# Shaping a minibinder for an AMP-dependent synthetase/ligase

The target is an AMP-dependent synthetase/ligase domain-containing protein from Bradyrhizobium betae, possibly just one domain of it. The site spans several helices, two short stretches of strand and nearby loops.

Target sequence: MAMTRKVQDRFMRNLFDAMYRHADEAGDKVAVSDSNGIIHRGELLAKVIGLAADLGPQPGPIGILAPNGIDWVVAQLGCALAGKIVVPLPTFFSSAQLGHIVRTASVGLILTTNEAKQLTEQS

Starting minibinder, 91 residues: MKDEIKQYLKEVFEEMKGKLSDKLIKKVKDFIKEIIKNLDNSSPDDDSYIEKIEKKYQKLVKSIAKTSIEVAIKAYSAINFVLNFQKIQLD

The predicted pose of the binder on its target:
């Protein structure tokens, strides 16, 4: 697992370097699209930075329960920028399976979307 | 970025080999080959293809979870990471 984390860390550094450059050069171009809409490069970076600042004081691992798309990308990148350990929570798992993961991984906070669920208080 | 993703997927697969049945390992191997092929082909953003891929990986993750939730979460994390970060339009 240490080797997979090292590869993921290098990927994230390269991704953030590109995001900063792209927001500076062409912040009004599309960064991500999903079935709900689009987010522009400058807007994406702003949301990620804002989330990271909100997450800074939070103790423990952060669970992410969100459908794939813009919201998931923002959540993952915000956690990465804040240096948080991410525990992915599959939306297609049962409540019992999700509860087991939360307890076993000692998840302190769950990030979720309005569309997915209001599960920030589930733990 | 594509090469780093391929390496990450291969490393995740190797970690799973000792923890799953031979039948399930073959399903995982076939799915990883499909993902790598998609990364190489610069596939169009076809909603039906993306939906099909998501259904396949959900079934695979659920099957792994019957053996080990820990291994299933690692597989979900790796696949979910790749699928979402393909959507980011960089360059």
């Amino acid at each position: 697992m240490a080797m997979t984390r090292k590869v993921q860390d290098r990927f994230m550094r390269n991704l953030f370097d590109a995001m900063y450059r792209h927001a500076d050069e062409a912040g009004d171009k599309v960064a991500v699209s999903d079935s709900n809409g689009i987010i522009h490069r400058g807007e994406l970076l702003a949301k990620v930075i804002g989330l990271a600042a909100d997450l800074g004081p939070q103790p423990g691992p952060i669970g992410i329960l969100a459908p794939n798309g813009i919201d998931w990308v923002v959540a993952q990148l915000g956690c990465a920028l804040a240096g948080k350990i991410v525990v992915p929570l599959p939306t297609f798992f049962s409540s019992a399976q999700l509860g087991h993961i939360v307890r076993t991984a000692s998840v302190g906070l769950i990030l979720t979307t309005n569309e997915a669920k209001q599960l920030t208080e589930q733990s | 970025m594509k090469d780093e993703i391929k390496q990450y997927l291969k490393e995740v697969f190797e970690e799973m080999k000792g923890k799953l049945s031979d039948k399930l390992i073959k399903k995982v191997k076939d799915f990883i080959k499909e993902i790598i092929k998609n990364l190489d082909n610069s596939s169009p953003d076809d909603d039906s293809y993306i939906e099909k891929i998501e259904k396949k990986y959900q079934k695979l993750v659920k099957s792994i979870a019957k053996t080990s939730i820990e291994v299933a979460i690692k597989a979900y994390s790796a696949i979910n990471f790749v699928l979402n970060f393909q959507k980011i339009q960089l360059d």

None of these binders has been made or tested; all structures and binding effects are predictions. Each mutant alters two binder residues and is compared with the reference, the best design so far. Mutations carry forward only when a mutant becomes the new reference.

## Mutant 1

Does predicted binding rise after Glu4→Asp/Leu90→Met?

Result: No, it stays about flat. In the binder's first helix, the shorter Asp4 still hydrogen-bonds to target Asn14. In its C-terminal tail, Met90 rests against target Leu15 and His22, as leucine does.

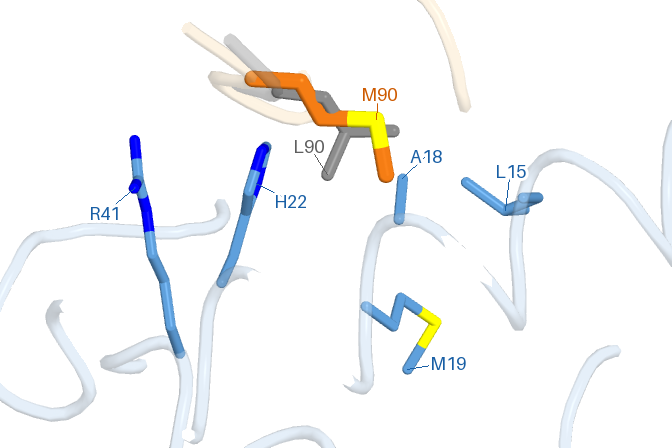
Leu90→Met near target Leu15 and His22, with the old side chain gray, the new one orange and target residues blue. Only one of the repeated predictions is pictured each time, with dashes for its possible hydrogen bonds; the description keeps to bonds found in a majority of the models.

## Mutant 2

Is Ile5→Leu/Glu11→Leu predicted to bind less or more avidly than the reference?

Result: More avidly, and it becomes the reference. Both first-helix positions keep their partners: target Phe11 for position 5, and target Met3 and Val7 for position 11. Leucine plausibly suits that nonpolar pair better than charged glutamate, though neither mutation is tried alone.

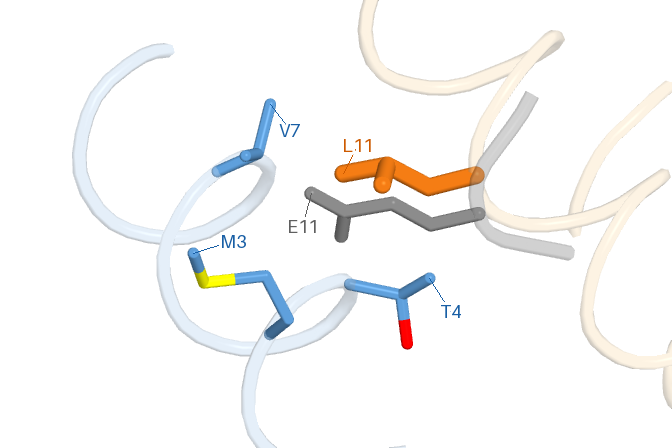
Glu11→Leu with target Met3, Thr4 and Val7.

## Mutant 3

Would you estimate that Lys87→Arg/Asp91→Glu improves, impairs or maintains binding?

Result: It likely maintains it. Arg87, ending the fourth helix, preserves a hydrogen bond to the target Ser33 backbone and adds contact with target Val32 and Gly69. The backbone of binder Glu91 bonds to target Arg21 and His22. Packing lost elsewhere may offset these gains.

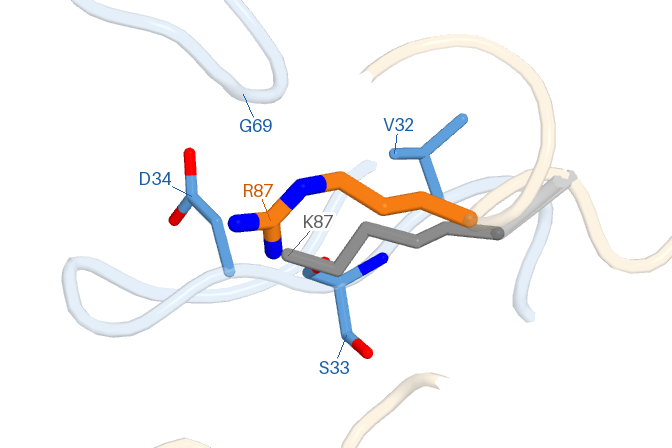
Lys87→Arg with target Val32, Ser33 and Gly69.

## Mutant 4

Can Phe85→Ile/Leu90→Met be regarded as beneficial for engaging the target?

Result: No, it is predicted to be inconsequential. Ile85, in the fourth helix, holds target Phe11 and Leu15 but loses Val73, Gln76 and Leu77. Binder Met90 adds target Ala18. A smaller hydrophobe at 85 seems tolerable, at least in this pairing.

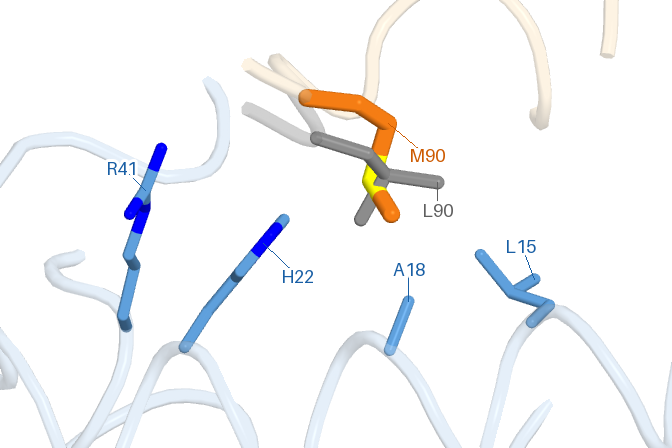
Leu90→Met with target Leu15, Ala18 and His22.

## Mutant 5

Would you keep Glu15→Asn/Asn80→Ser or drop it?

Result: Either way; predicted binding hardly shifts, so the reference stands. Binder position 15 gives up its hydrogen bond to the target Met1 backbone. Ser80, in the fourth helix, loses the bond to target Asn68 but stays against Trp72. Neither bond appears essential.

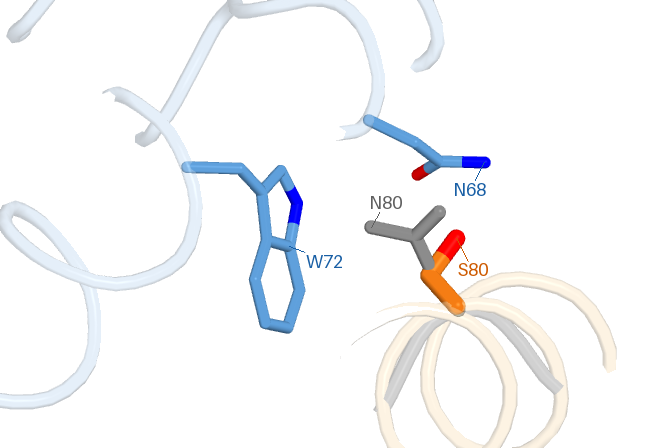
Asn80→Ser with target Asn68 and Trp72.

## Mutant 6

If the reference acquires Lys87→Arg/Ile88→Lys, which way would predicted binding move?

Result: Sharply downward. The model cannot place this binder reliably, so its new contacts are unknown. Because Arg87 is tolerated in mutant 3, suspicion falls on Lys88, which introduces a charge where the tail's isoleucine meets nonpolar target Leu15.

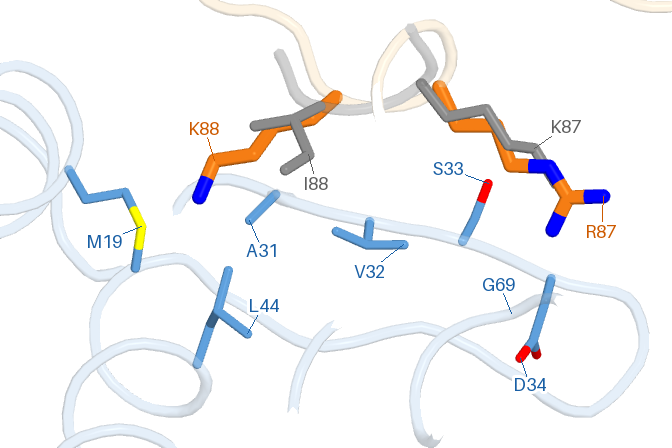
Lys87→Arg/Ile88→Lys with target Met19, Val32, Ser33 and Leu44.

## Mutant 7

Does predicted binding rise after Lys62→Arg/Ala65→Tyr?

Result: No, it is essentially unchanged. In the third helix, Arg62 adds a hydrogen bond to the target Phe92 backbone. Tyr65 reaches much further than alanine, lying against target Phe93 and Gln97 and bonding to His100. Binder Leu90 loses target Leu15, but the contacts do not clearly explain the lack of gain.

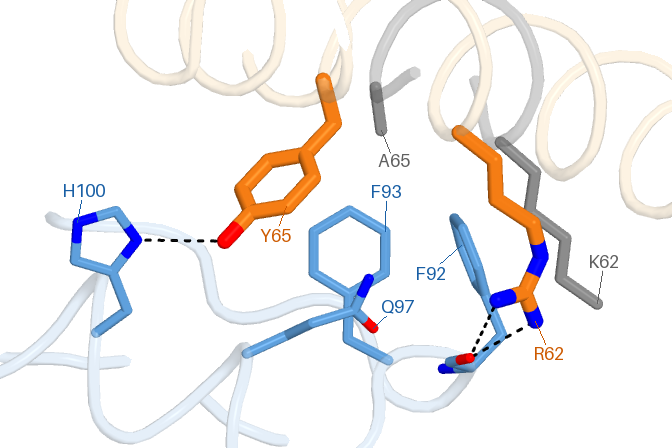
Lys62→Arg/Ala65→Tyr with target Phe92, Phe93, Gln97 and His100.

## Mutant 8

Is Glu15→Thr/Leu90→Met predicted to bind less or more avidly than the reference?

Result: About equally avidly. Binder Thr15 drops the bond to the target Met1 backbone and only grazes Thr4, again suggesting that this bond is dispensable. Binder Met90 trades target Leu15 for Met19, one hydrophobic partner for another.

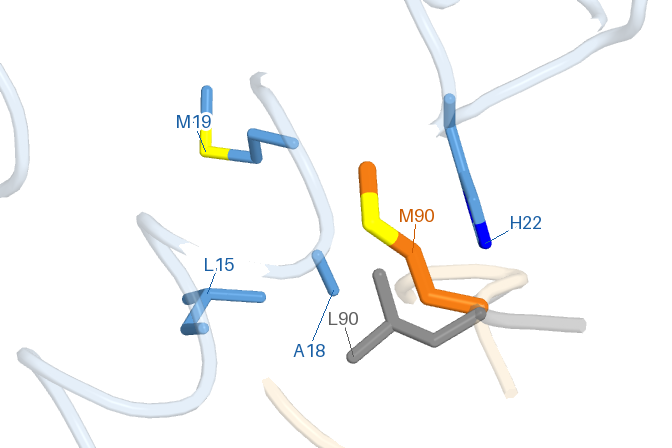
Leu90→Met with target Leu15, Met19 and His22.

## Mutant 9

Would you estimate that Met1→Ile/Gln7→Met improves, impairs or maintains binding?

Result: It likely impairs it. At the binder's N-terminus, methionine spans target Phe11 and Leu15, whereas the shorter, branched isoleucine reaches only Phe11. Binder position 7 still touches target Val7, but binder Tyr8 loses target Gln8. The lost packing may matter, though either mutation could be responsible.

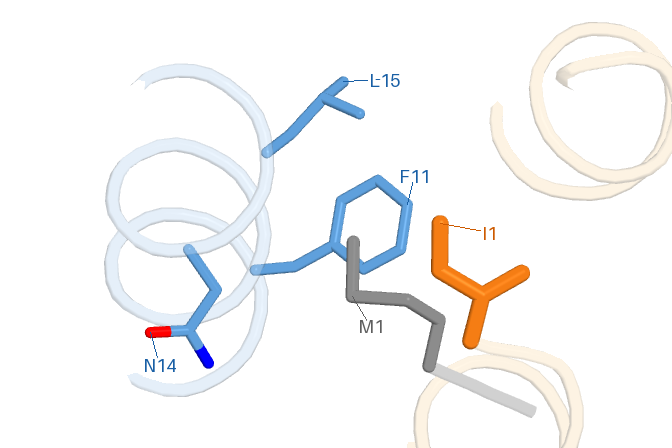
Met1→Ile with target Phe11, Asn14 and Leu15.

## Mutant 10

Can Asp47→Glu/Ile73→His be regarded as beneficial for engaging the target?

Result: Yes, it is predicted to be beneficial and becomes the reference. The longer Glu47, in the third helix, reaches target Ser35, where aspartate has no stable partner. His73, in the fourth helix, keeps target Ile101 and exchanges packing against Pro88 and Pro90 for a hydrogen bond to the Pro88 backbone. Satisfying that backbone may help, but the credit belongs to the pair.

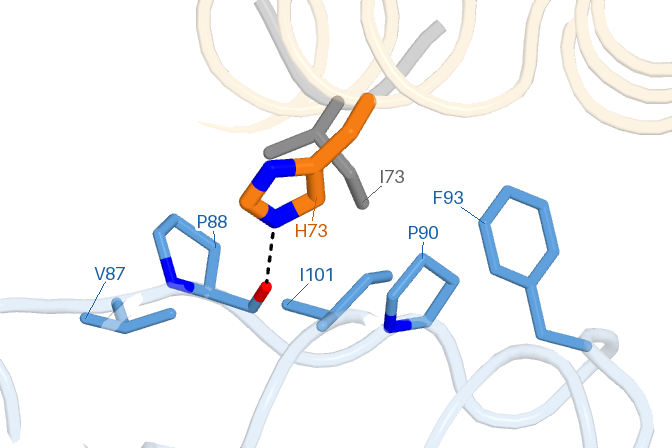
Ile73→His with target Pro88, Pro90 and Ile101.

## Mutant 11

Would you keep Tyr8→Glu/Phe81→Leu or drop it?

Result: Drop it; predicted binding suffers. Binder Tyr8 covers target Thr4 and Gln8, while glutamate touches only Met3. Phe81, in the fourth helix, lies among target Gln8, Phe11, Met12 and Gln76, while leucine merely brushes Phe11. Removing both rings probably leaves this helical surface poorly covered.

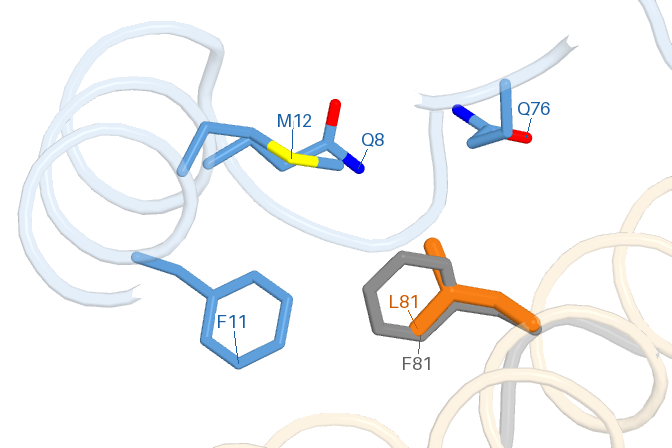
Phe81→Leu with target Gln8, Phe11, Met12 and Gln76.

## Mutant 12

If the reference acquires Gln7→Lys/Phe81→Leu, which way would predicted binding move?

Result: Downward. Binder Lys7 loses glutamine's contact with target Val7 and its hydrogen bond to Arg10, whose positive charge may repel it. Binder Leu81 retains only target Gln8. This second decline with Leu81 suggests a poor fit, although its partner mutations may contribute.

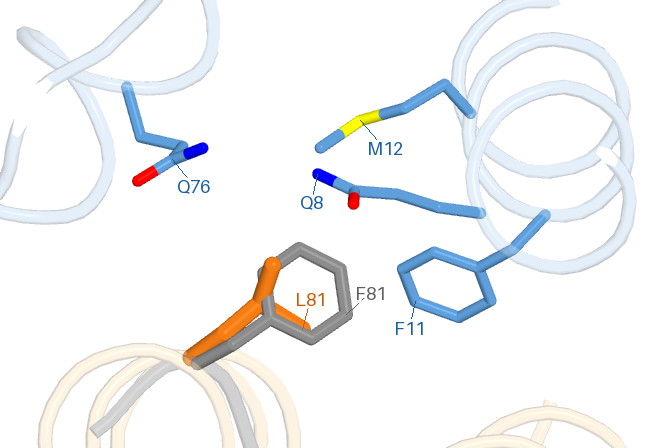
Phe81→Leu with target Gln8, Phe11, Met12 and Gln76.

## Mutant 13

Does predicted binding rise after His73→Leu/Phe81→Gln?

Result: No, it stays roughly level. Binder Leu73 replaces the backbone bond with packing against target Pro88 and Pro90. Binder Gln81 hydrogen-bonds to target Gln8 and touches Trp72, perhaps compensating for the missing ring in a way leucine cannot. In this combination, neither the histidine nor the phenylalanine is indispensable.

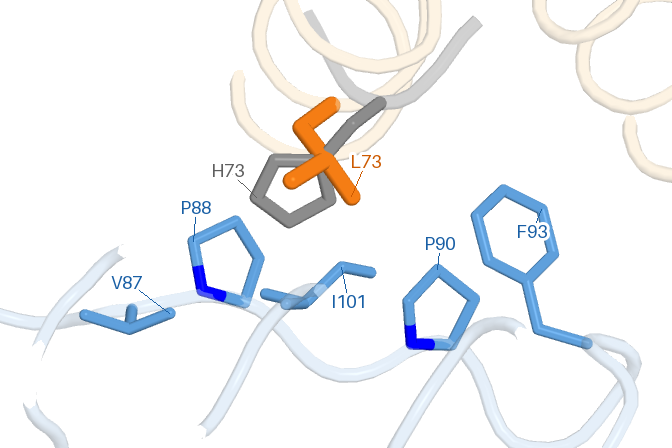
His73→Leu with target Pro88, Pro90 and Ile101.

## Mutant 14

Is Lys62→Arg/Asn80→Leu predicted to bind less or more avidly than the reference?

Result: Less avidly. Binder Arg62, tolerated in mutant 7, stays against target Phe92. Binder Leu80 keeps target Trp72 but loses the bond to Asn68. Serine loses that bond without apparent cost in mutant 5, so the likelier problem is a bulkier, nonpolar group beside the target's amide.

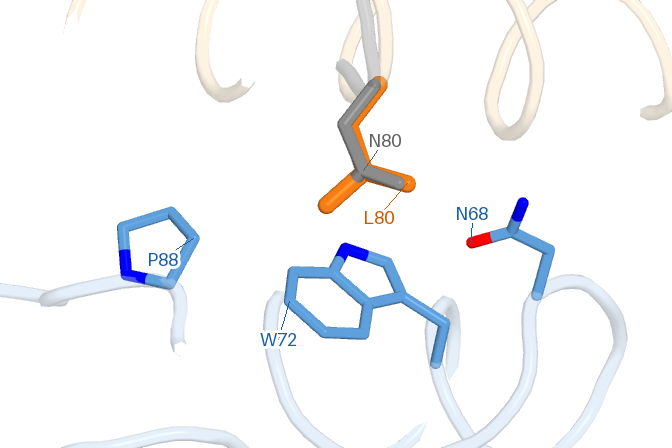
Asn80→Leu with target Asn68 and Trp72.

## Mutant 15

Would you estimate that Tyr8→Phe/Asp91→Gln improves, impairs or maintains binding?

Result: It likely maintains it. Binder Phe8 covers target Thr4 and Gln8 just as tyrosine does, suggesting that the hydroxyl adds little. The binder's last residue makes only glancing contact before and after.

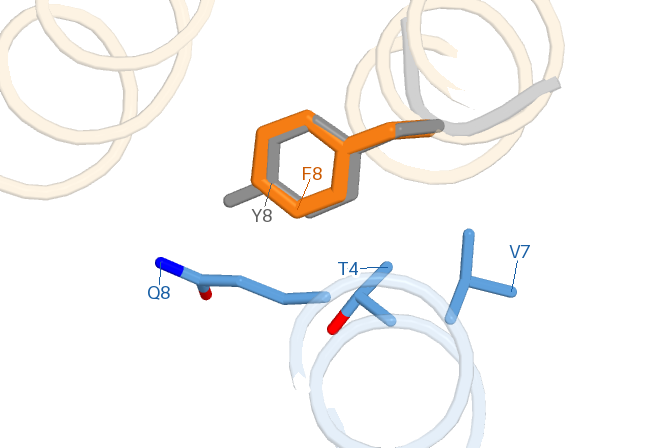
Tyr8→Phe with target Thr4, Val7 and Gln8.

## Mutant 16

Can Glu4→Lys/Leu11→His be regarded as beneficial for engaging the target?

Result: No, it is predicted to be detrimental. Binder Glu4 forms a salt bridge with target Arg10 and a hydrogen bond with Asn14; lysine loses both and brings like charges together. The more polar binder His11 keeps target Met3 but loses Val7. Either change could explain the decline.

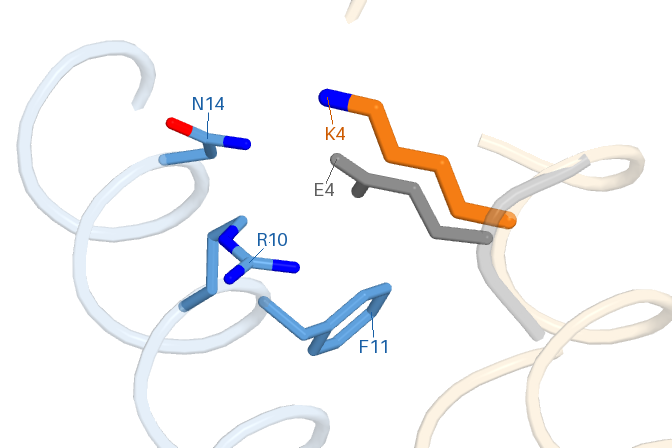
Glu4→Lys with target Arg10, Phe11 and Asn14.

## Mutant 17

Would you keep Phe85→Tyr/Lys87→Arg or drop it?

Result: Drop it; predicted binding weakens. Binder Tyr85 keeps most of phenylalanine's partners but loses target Val73, and binder Phe81 loses target Gln76. Binder Arg87 bonds to the target Ser33 backbone, as in the neutral mutant 3. The likelier cause is therefore the added hydroxyl in a largely hydrophobic pocket.

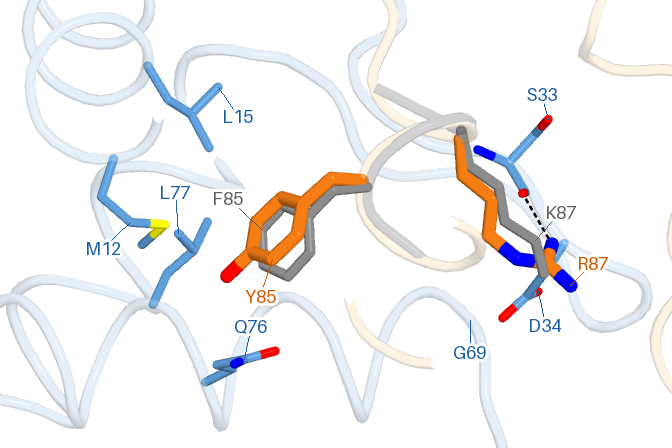
Phe85→Tyr/Lys87→Arg with target Met12, Leu15, Ser33 and Leu77.

## Mutant 18

If the reference acquires Tyr49→Lys/Leu90→Met, which way would predicted binding move?

Result: Upward, and this becomes the reference. Flexible Met90 keeps leucine's target partners Met19, His22 and Arg41 and adds Leu15, Ala18 and Ala31. Position 49, in the third helix, has no lasting target contact with either residue. Since Met90 brings no gain in mutants 1, 4 and 8, the benefit may depend on the changed background or on an indirect effect of Lys49.

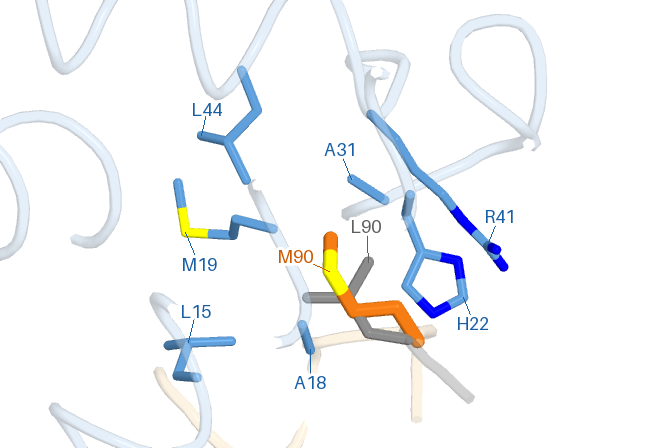
Leu90→Met with target Leu15, Ala18, Met19, His22, Ala31 and Arg41.

## What the predictions favor

Mutant 18 is the best design overall, with a confidently modelled interface and far better predicted binding than the start. It carries Ile5→Leu/Glu11→Leu/Asp47→Glu/Tyr49→Lys/Ile73→His/Leu90→Met.

Final sequence: MKDELKQYLKLVFEEMKGKLSDKLIKKVKDFIKEIIKNLDNSSPDDESKIEKIEKKYQKLVKSIAKTSIEVAHKAYSAINFVLNFQKIQMD

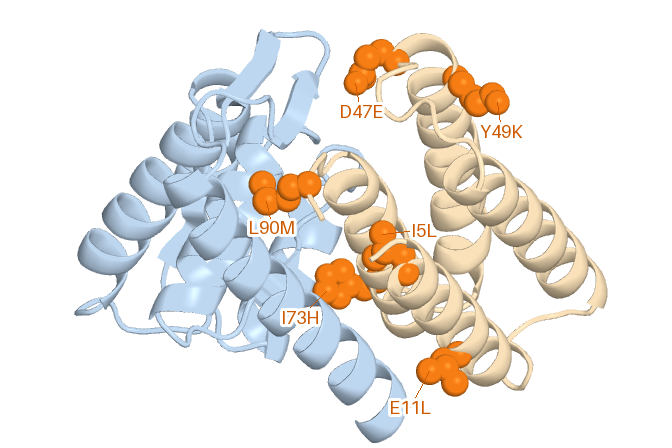
The final complex, with the target pale blue, the binder pale orange and side chains that differ from the start as orange spheres.

The predictions favor hydrophobic cover for the target's N-terminal helix, from Met3 to Met19. Binder Met1, Leu5, Leu11, Phe85, Ile88 and Met90 supply it, along with aromatic rings at 8 and 81. Glutamine can serve at 81, at least alongside Leu73.

Polar partners suit the nearby polar groups: an acid at binder position 4 and glutamine at 7 near target Arg10, and asparagine or serine at 80 beside target Asn68. Binder position 73 accepts a hydrogen-bonding histidine or, alongside Gln81, a leucine against target Pro88. Binder Tyr57, Val61 and Tyr76 pack around target Phe92, and Asn84 bonds to target Asn68, but these positions are never varied. Binder positions 15 and 91 appear permissive.

Because all mutations come in pairs, the warnings are inferences. The predictions argue most strongly against lysine at binder position 88. They also disfavor lysine at 4 or 7, leucine at 80 or 81, tyrosine at 85, and changes that strip packing from 1, 8 or 11.